How does a protein grip a surface where acidic side chains, which favor water, surround only a little nonpolar area? That is the problem at this site on bacterial adenylosuccinate synthetase, where a helical stretch and nearby loops face a nanobody. Every structure and binding effect here is inferred by computation, and none is measured.

The target sequence is: MIISVKSKSLSNVCTSIDEVLGVAKAYTTRVGGGPFPTELEDATGEMLREHGGEYGATTGRARRCGWLDLIVLKHAVRVNGLTGLVITKLDVLDGLDGVSVCVGYRYGGKVLTEFPKEMTILEQCQPVYEQFDGWRGTAGVRDFQKLPDNAKAYLKMIEERLNVPIVIVSTGQDRDDTVFLKDLR

The starting nanobody is: QVQLQESGGGLVQAGGSLRLSCAASGGKKPIMAMAWFRQAPGKAREFAAGINTVLKTTDYEDSVKGRFTISRDNAKNTMYLQMNSLKPEDTAVYYCAATTKWRRDGLSLEDYYDYWGKGTQVTVSS

The predicted pose of the binder on its target:
């Protein structure tokens, strides 16, 4: 998650923050060890890594990849005070029959909907998935109306579940492969 | 270290059917694509059919479209080629091929595949 802040100041101290944007991929990656409930160690995970170029720029080390985790994102929204999201690499998901999204953690017979405070709890969590139909043809799209319906549904689900608008979607490596959903002026 | 073992070849009369199998084992990385190539006597080895294991997309050489069907059983890690309406020109050694490299397409490209079986003979008599 990369945080971008837009603010106005009328003094030596910032008097207001207008927007705080979080940047997240349409799937989850992690550098280093530790619990990763949605991690994929199968062919799908390898496809995400290869199609998404998920290797360290300096080290060349493979990143861990997995399905989108709304529990992690919900936590990030809250602790950073995000007012909007930028979703990147939507095109990496093109062609899959279906896309899973983690909406909760199963722990000790309960379903947690908040990110746990302790790593020992997170280590024992199993993801609770919701399934979404796949799509094709988001790569290079620059107009929201040209996104496939299933991709729009995926984005709408993220927006609704996190209660934070998606303002920008990136659909490729080209800077112009960008869909603007909200005016940030 | 991926090992491929073909089976199901044999002699069949024109118009008949065969089903080829390719069992994959070994290797640490998941198989990303599999294909059948064939080599008729005195000819170069040519693509027949391929499958992407993640996207489940398929590709076929024009001469076999509608007659051959490629499929895969993920639980058994086995690929199949159902060959119907066989013709004498389908006579060849059929090779199973696999790769752990990702590509969105290019199933027909021989250099995409790193692992090859020993081949199984299919002979279609007149």
């Amino acid at each position: 998650m990369i945080i971008s802040v837009k603010s106005k100041s009328l003094s030596n101290v910032c008097t207001s923050i207008d927007e705080v944007l979080g940047v997240a991929k349409a799937y989850t990656t992690r550098v280093g060890g530790g619990p990763f409930p949605t991690e994929l160690e199968d062919a799908t995970g390898e496809m995400l890594r290869e199609h998404g170029g998920e290797y360290g720029a300096t080290t060349g080390r493979a990143r861990r990849c997995g399905w989108l985790d709304l529990i992690v994102l919900k936590h990030a929204v809250r602790v950073n005070g995000l007012t909007g999201l930028v979703i990147t690499k939507l095109d990496v998901l093109d062609g899959l029959d279906g896309v899973s999204v983690c909406v909760g953690y199963r722990y000790g017979g309960k379903v947690l909907t908040e990110f746990p405070k302790e790593m020992t709890i997170l280590e024992q969590c199993q993801p609770v998935y919701e399934q979404f139909d796949g799509w094709r043809g988001t790569a290079g799209v620059r107009d929201f109306q040209k996104l496939p319906d299933n991709a729009k549904a995926y984005l709408k689900m993220i927006e609704e579940r996190l209660n934070v608008p998606i303002v920008i979607v990136s659909t490729g490596q080209d800077r112009d492969d960008t869909v603007f959903l909200k005016d940030l002026r | 270290q991926v090992q491929l073992q073909e089976s199901g070849g044999g002699l069949v009369q024109a118009g008949g059917s065969l089903r080829l199998s390719c069992a994959a084992s070994g290797g640490k990385k998941p198989i990303m694509a599999m294909a059948w190539f064939r080599q008729a006597p005195g000819k170069a080895r040519e693509f027949a059919a391929g499958i992407n294991t993640v996207l489940k997309t398929t590709d076929y050489e024009d001469s076999v479209k509608g007659r051959f069907t490629i499929s895969r059983d993920n639980a058994k890690n086995t690929m199949y080629l159902q060959m119907n309406s066989l013709k004498p020109e389908d006579t060849a050694v059929y090779y199973c091929a696999a790769t752990t490299k990702w590509r969105r397409d290019g199933l027909s490209l021989e250099d995409y595949y790193d692992y090859w079986g020993k081949g199984t003979q299919v002979t279609v008599s007149s």

Numbering runs sequentially along each chain and follows no antibody scheme. Each step mutates the template, meaning the best nanobody so far.

We begin with Pro30→Phe/Val54→Phe/Thr57→Glu. Pro30 in CDR1 rests against target Asp42, Ala43 and Glu46. In CDR2, Val54 meets target Ala43, Thr44 and Met47, while Thr57 grazes target Arg136. Is this variant predicted to be a stronger binder? No, a weaker one. It has no reliable modelled position, perhaps because the phenylalanines crowd the helix, though any of the three mutations could be responsible.

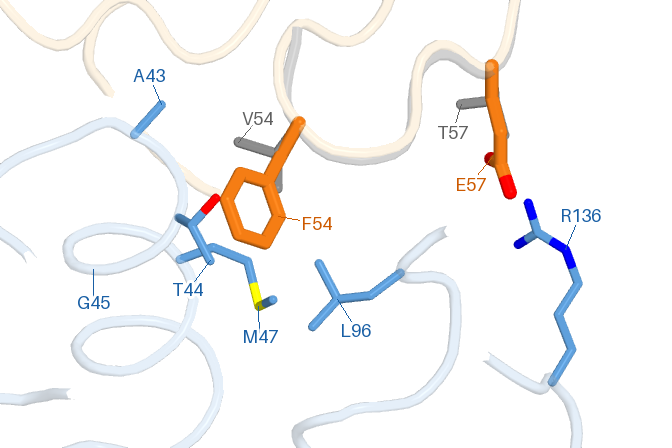
Val54→Phe/Thr57→Glu is overlaid on the earlier pose near target Ala43, Met47 and Arg136, with old side chains gray, new ones orange and target residues blue. Dashes in these pictures mark polar contacts in a single prediction; the discussion ignores those that don't recur across predictions.

Take Thr53→Val/Arg104→Pro. Thr53 in CDR2 brushes target Ala43. Arg104 in CDR3 hydrogen-bonds to target His51 and the Asp94 backbone, and lies near target Arg136. Is the variant expected to bind more tightly than the template? Yes, far more tightly, and it becomes the template. Val53 still only brushes Ala43, Pro104 makes no lasting contact, and binder Leu55 loses touch with target Leu96. Relief of repulsion between the arginines, or a stiffer loop, may outweigh the lost hydrogen bonds, but neither mutation is tested alone.

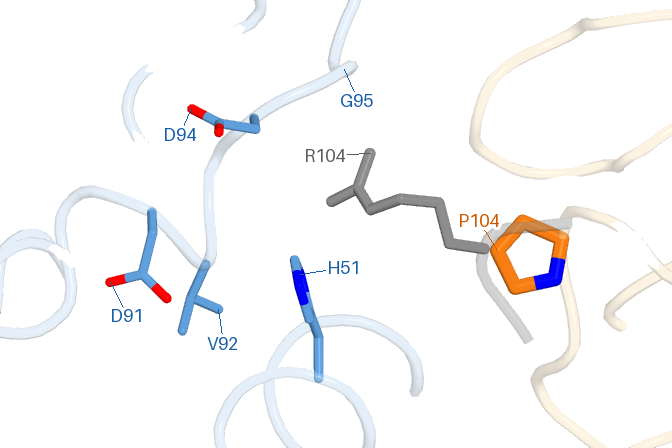
Arg104→Pro is shown beside target His51 and Asp94.

Met32→Phe alters a CDR1 residue lying against target Ala43, Glu46 and Met47. Would you keep it or drop it? Drop it; predicted binding suffers badly. No dependable complex emerges, suggesting that a rigid ring cannot follow the helix surface as flexible methionine does.

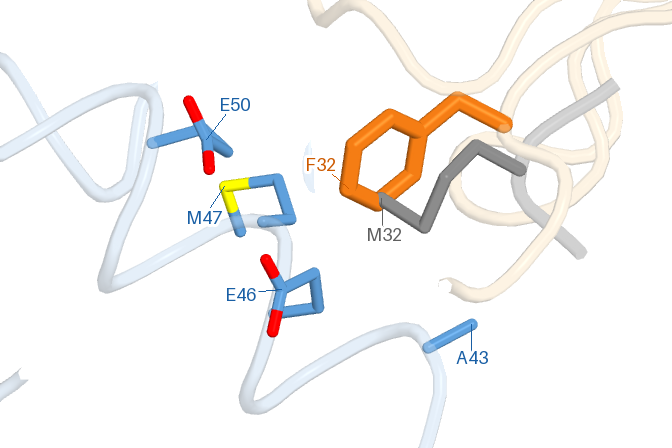
Met32→Phe is shown with target Ala43, Glu46 and Met47.

Leu55→His changes the CDR2 residue touching target Gly95. True or false: this variant is predicted to bind less tightly than the template. True, it is. His55 keeps Gly95, adds target Met47 and hydrogen-bonds to the target's Asp94 backbone. Those additions may not repay the cost of taking a small polar ring out of water.

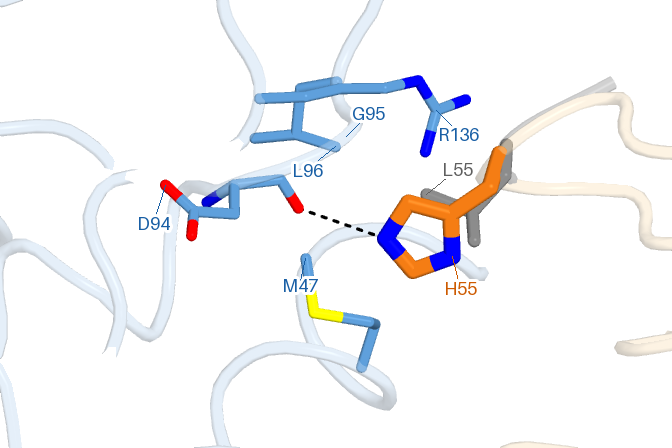
Leu55→His is shown with target Met47, Asp94 and Gly95.

Now consider Lys29→Phe/Val54→Ala/Lys56→Arg. Lys29 in CDR1 and Lys56 in CDR2 form salt bridges with target Glu46 and Asp97 respectively, and Val54 sits against the helix. Is the variant worth pursuing for binding? No, it is predicted to bind far worse. Its placement is uncertain, and both removing a charge pair and shrinking a nonpolar contact are plausible costs.

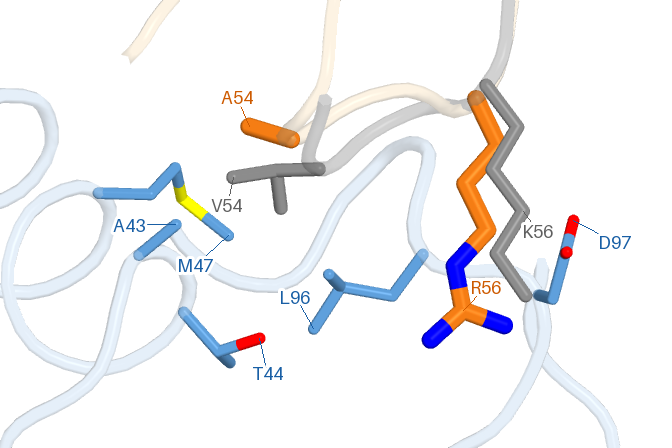
Val54→Ala/Lys56→Arg is overlaid on the earlier pose near target Ala43, Met47 and Asp97.

Thr57→Val/Trp102→Ile changes the threonine grazing target Arg136 and the CDR3 tryptophan covering target Met47 and Glu50. Is this a stronger binder in the prediction? No, a much weaker one. It finds no convincing fit, possibly because isoleucine cannot span the surface that the broad indole ring covers.

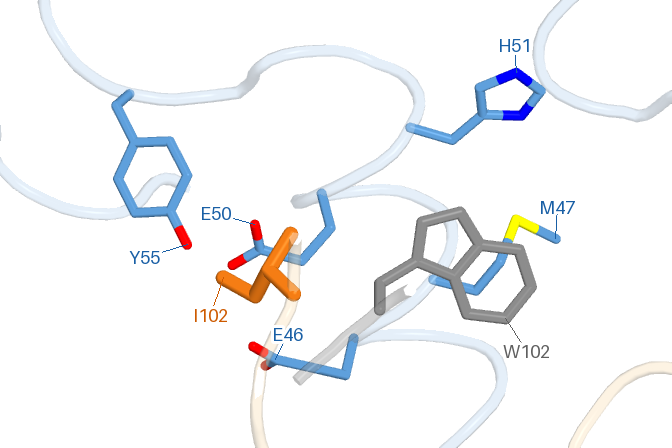
Trp102→Ile is overlaid on the earlier pose beside target Met47, Glu50 and His51.

Val54→Phe/Thr57→Glu revisits the positions facing the target's helix and Arg136, this time leaving binder Pro30 intact. Should we expect tighter binding than the template's? No, computed binding is far weaker. The complex is again unresolved, so this pair is unfavorable even without Phe30, perhaps through crowding at position 54.

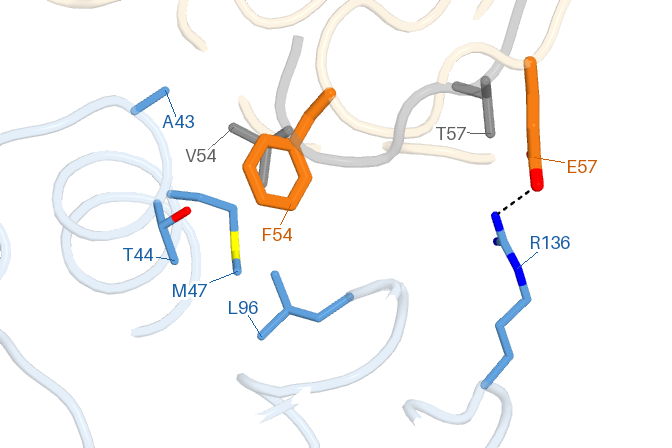
Val54→Phe/Thr57→Glu is shown with target Thr44, Met47 and Arg136.

Leu55→Trp enlarges the side chain that meets target Gly95. Keep it or drop it? Keep it; predicted binding improves, and Trp55 joins the template. It lies against target His51 and Gly95 and hydrogen-bonds to the Asp94 backbone. Histidine makes that bond too, so the gain more likely comes from the larger ring's fit.

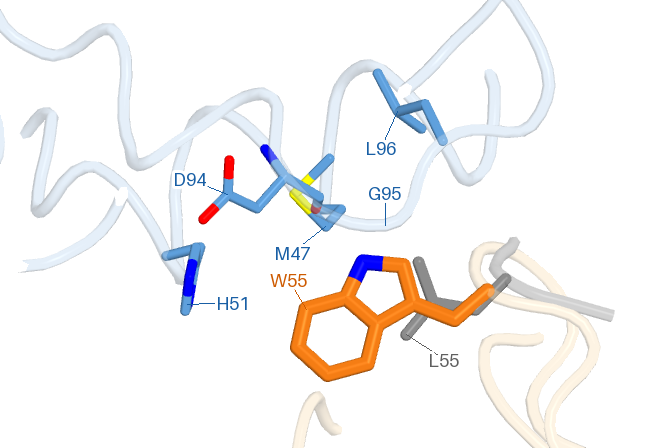
Leu55→Trp is shown with target His51, Asp94 and Gly95.

Thr57→Pro/Trp102→Tyr replaces the light contact with target Arg136 and the ring over target Met47 and Glu50. True or false: the variant is modelled to bind less tightly than the template. True, and by a wide margin. No trustworthy arrangement appears; tyrosine may cover too little, or proline may distort CDR2.

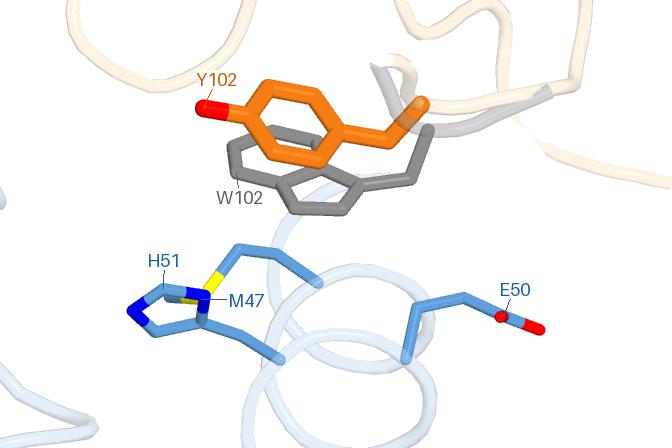
Trp102→Tyr is overlaid on the earlier pose by target Met47, Glu50 and His51.

In Met32→Phe/Asn52→Asp/Leu109→Ser, the methionine contacts the target helix, while Asn52 in CDR2 and Leu109 in CDR3 have no regular target partner. Is this worth pursuing? No, predicted binding is much worse. Its contacts cannot be assigned, but Phe32, already unfavorable alone, may be explanation enough.

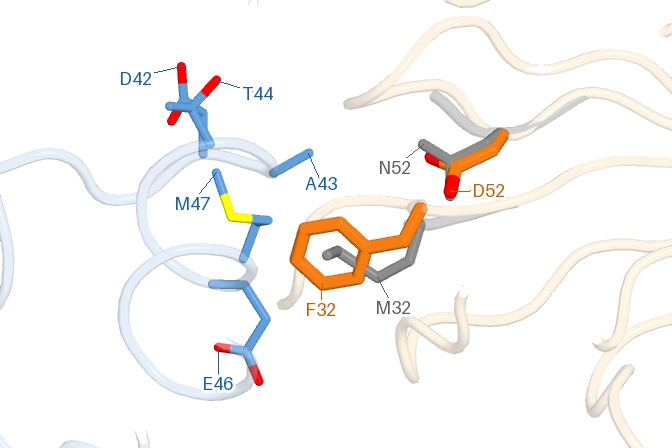
Met32→Phe/Asn52→Asp is overlaid on the earlier pose near target Ala43, Glu46 and Met47.

Val53→Thr/Lys56→Ser restores threonine beside target Ala43 and replaces the lysine paired with target Asp97. Is the result a stronger binder? No, it is computed to be far weaker. It settles into no clear position. Losing a positive charge near an acidic loop may matter, as may the more polar residue at 53.

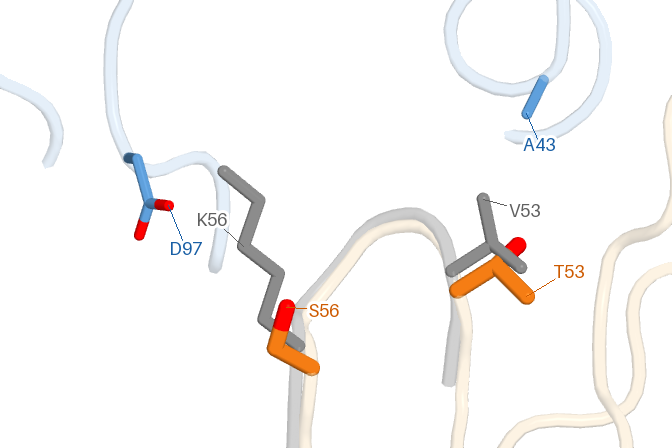
Val53→Thr/Lys56→Ser is shown with target Ala43 and Asp97.

Met32→Phe returns alone, replacing the contact with target Ala43, Glu46 and Met47 in a template that now carries Trp55. Does it bind more tightly than that template? No, far less tightly in the prediction. Again there is no credible fit, which suggests a local shape problem that Trp55 cannot offset.

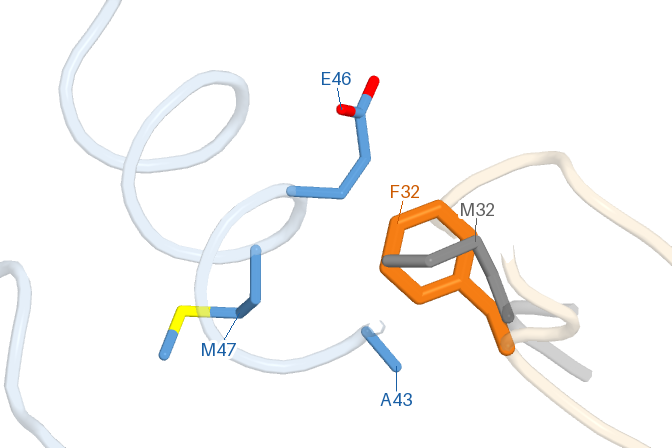
Met32→Phe is shown beside target Ala43, Glu46 and Met47.

Trp55→Val puts a short, branched side chain where the indole meets target His51, Gly95 and the Asp94 backbone. Would you keep it? Drop it; expected binding falls sharply. The nanobody cannot be placed with confidence. Valine probably lacks the reach, and its side chain cannot form a hydrogen bond.

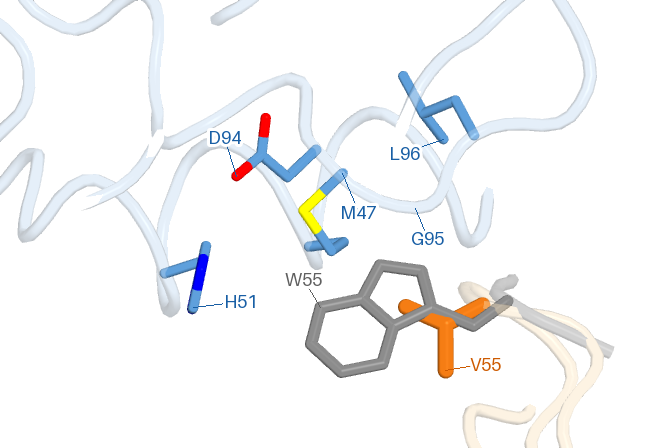
Trp55→Val is overlaid on the earlier pose near target His51, Asp94 and Gly95.

Val53→Ile/Trp55→Tyr/Glu110→Pro changes that same tryptophan, the valine brushing target Ala43, and a CDR3 glutamate with no persistent target contact. True or false: predicted binding is weaker than the template's. False; it is tighter, and all three mutations enter the template. Tyr55 rests on target Gly95 and Leu96, Ile53 still skims Ala43, and Pro110 has no steady partner. Binder Trp102 gains contact with target His51 and a backbone hydrogen bond to Glu50. Meanwhile, binder Val54 loses target Thr44, and binder Lys56 loses its salt bridge. A better seating of CDR3 may explain the gain, but no single mutation can take the credit.

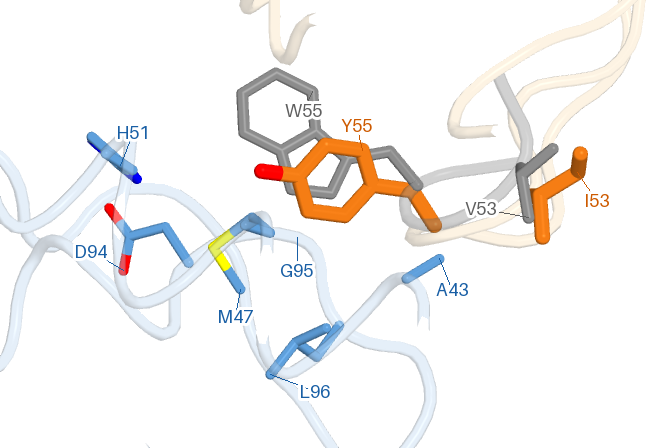
Val53→Ile/Trp55→Tyr is shown with target Ala43, Gly95 and Leu96.

Met32→Tyr/Thr100→Asn changes the methionine on the target helix and a CDR3 threonine at the fringe of target Glu46 and Glu50. Is it worth pursuing for binding? No, modelled binding is far worse. No reliable geometry results, consistent with aromatic rings fitting poorly at 32, although Asn100 may contribute.

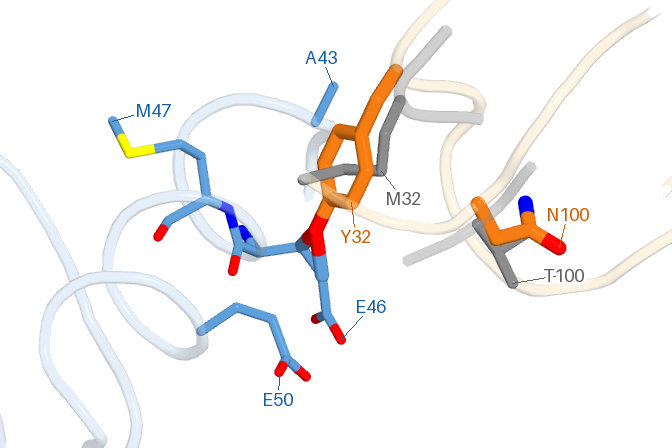
Met32→Tyr/Thr100→Asn is shown with target Glu46, Met47 and Glu50.

Tyr55→Phe removes the hydroxyl from the ring lying on target Gly95 and Leu96. Is this a stronger binder? No, it is predicted to be much weaker. Phe55 retains only Gly95, and binder Trp102 loses its hydrogen bond to target Glu50, although binder Val54 regains target Thr44. The hydroxyl may help orient the ring, but it has no identified bond to the target, so the contacts explain the size of the loss only partly.

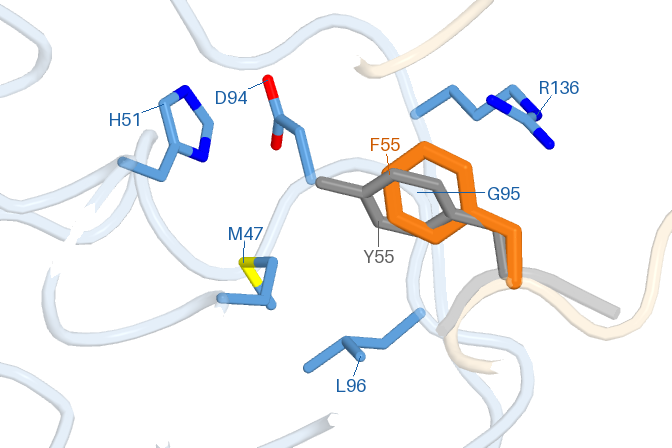
Tyr55→Phe is shown with target Asp94, Gly95 and Leu96.

The best design overall therefore carries Thr53→Ile/Leu55→Tyr/Arg104→Pro/Glu110→Pro. Its interface is modelled with confidence, and it is predicted to bind far better than the starting nanobody.

Its sequence is: QVQLQESGGGLVQAGGSLRLSCAASGGKKPIMAMAWFRQAPGKAREFAAGINIVYKTTDYEDSVKGRFTISRDNAKNTMYLQMNSLKPEDTAVYYCAATTKWRPDGLSLPDYYDYWGKGTQVTVSS

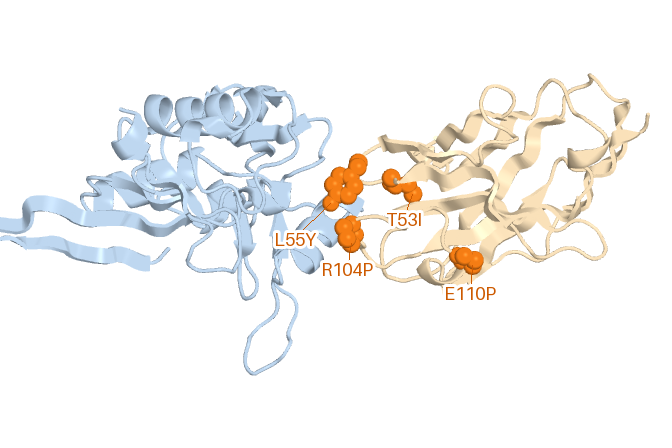
The whole final complex shows the target in pale blue and the binder in pale orange, with side chains that differ from the start as orange spheres.

So what does this target want from a binder? The predictions favor close nonpolar packing along the target helix from Ala43 to His51, supplied by the binder's compact Pro30 and Val54, flexible Met32 and broad Trp102, with Lys29 pairing with target Glu46. Against the target's Gly95 loop, they favor a large aromatic bearing a polar group at binder position 55: tryptophan, or tyrosine alongside Ile53 and Pro110. They also favor proline over arginine at 104, near target Arg136, at least when position 53 is nonpolar.

The clearest things to avoid are phenylalanine at 32 and histidine, valine or phenylalanine at 55. Resizing Val54, replacing Trp102 and removing the charge at 56 also look unfavorable, though only in combinations. Extra hydrogen bonds alone do not ensure better predicted binding here, where fit appears to matter more.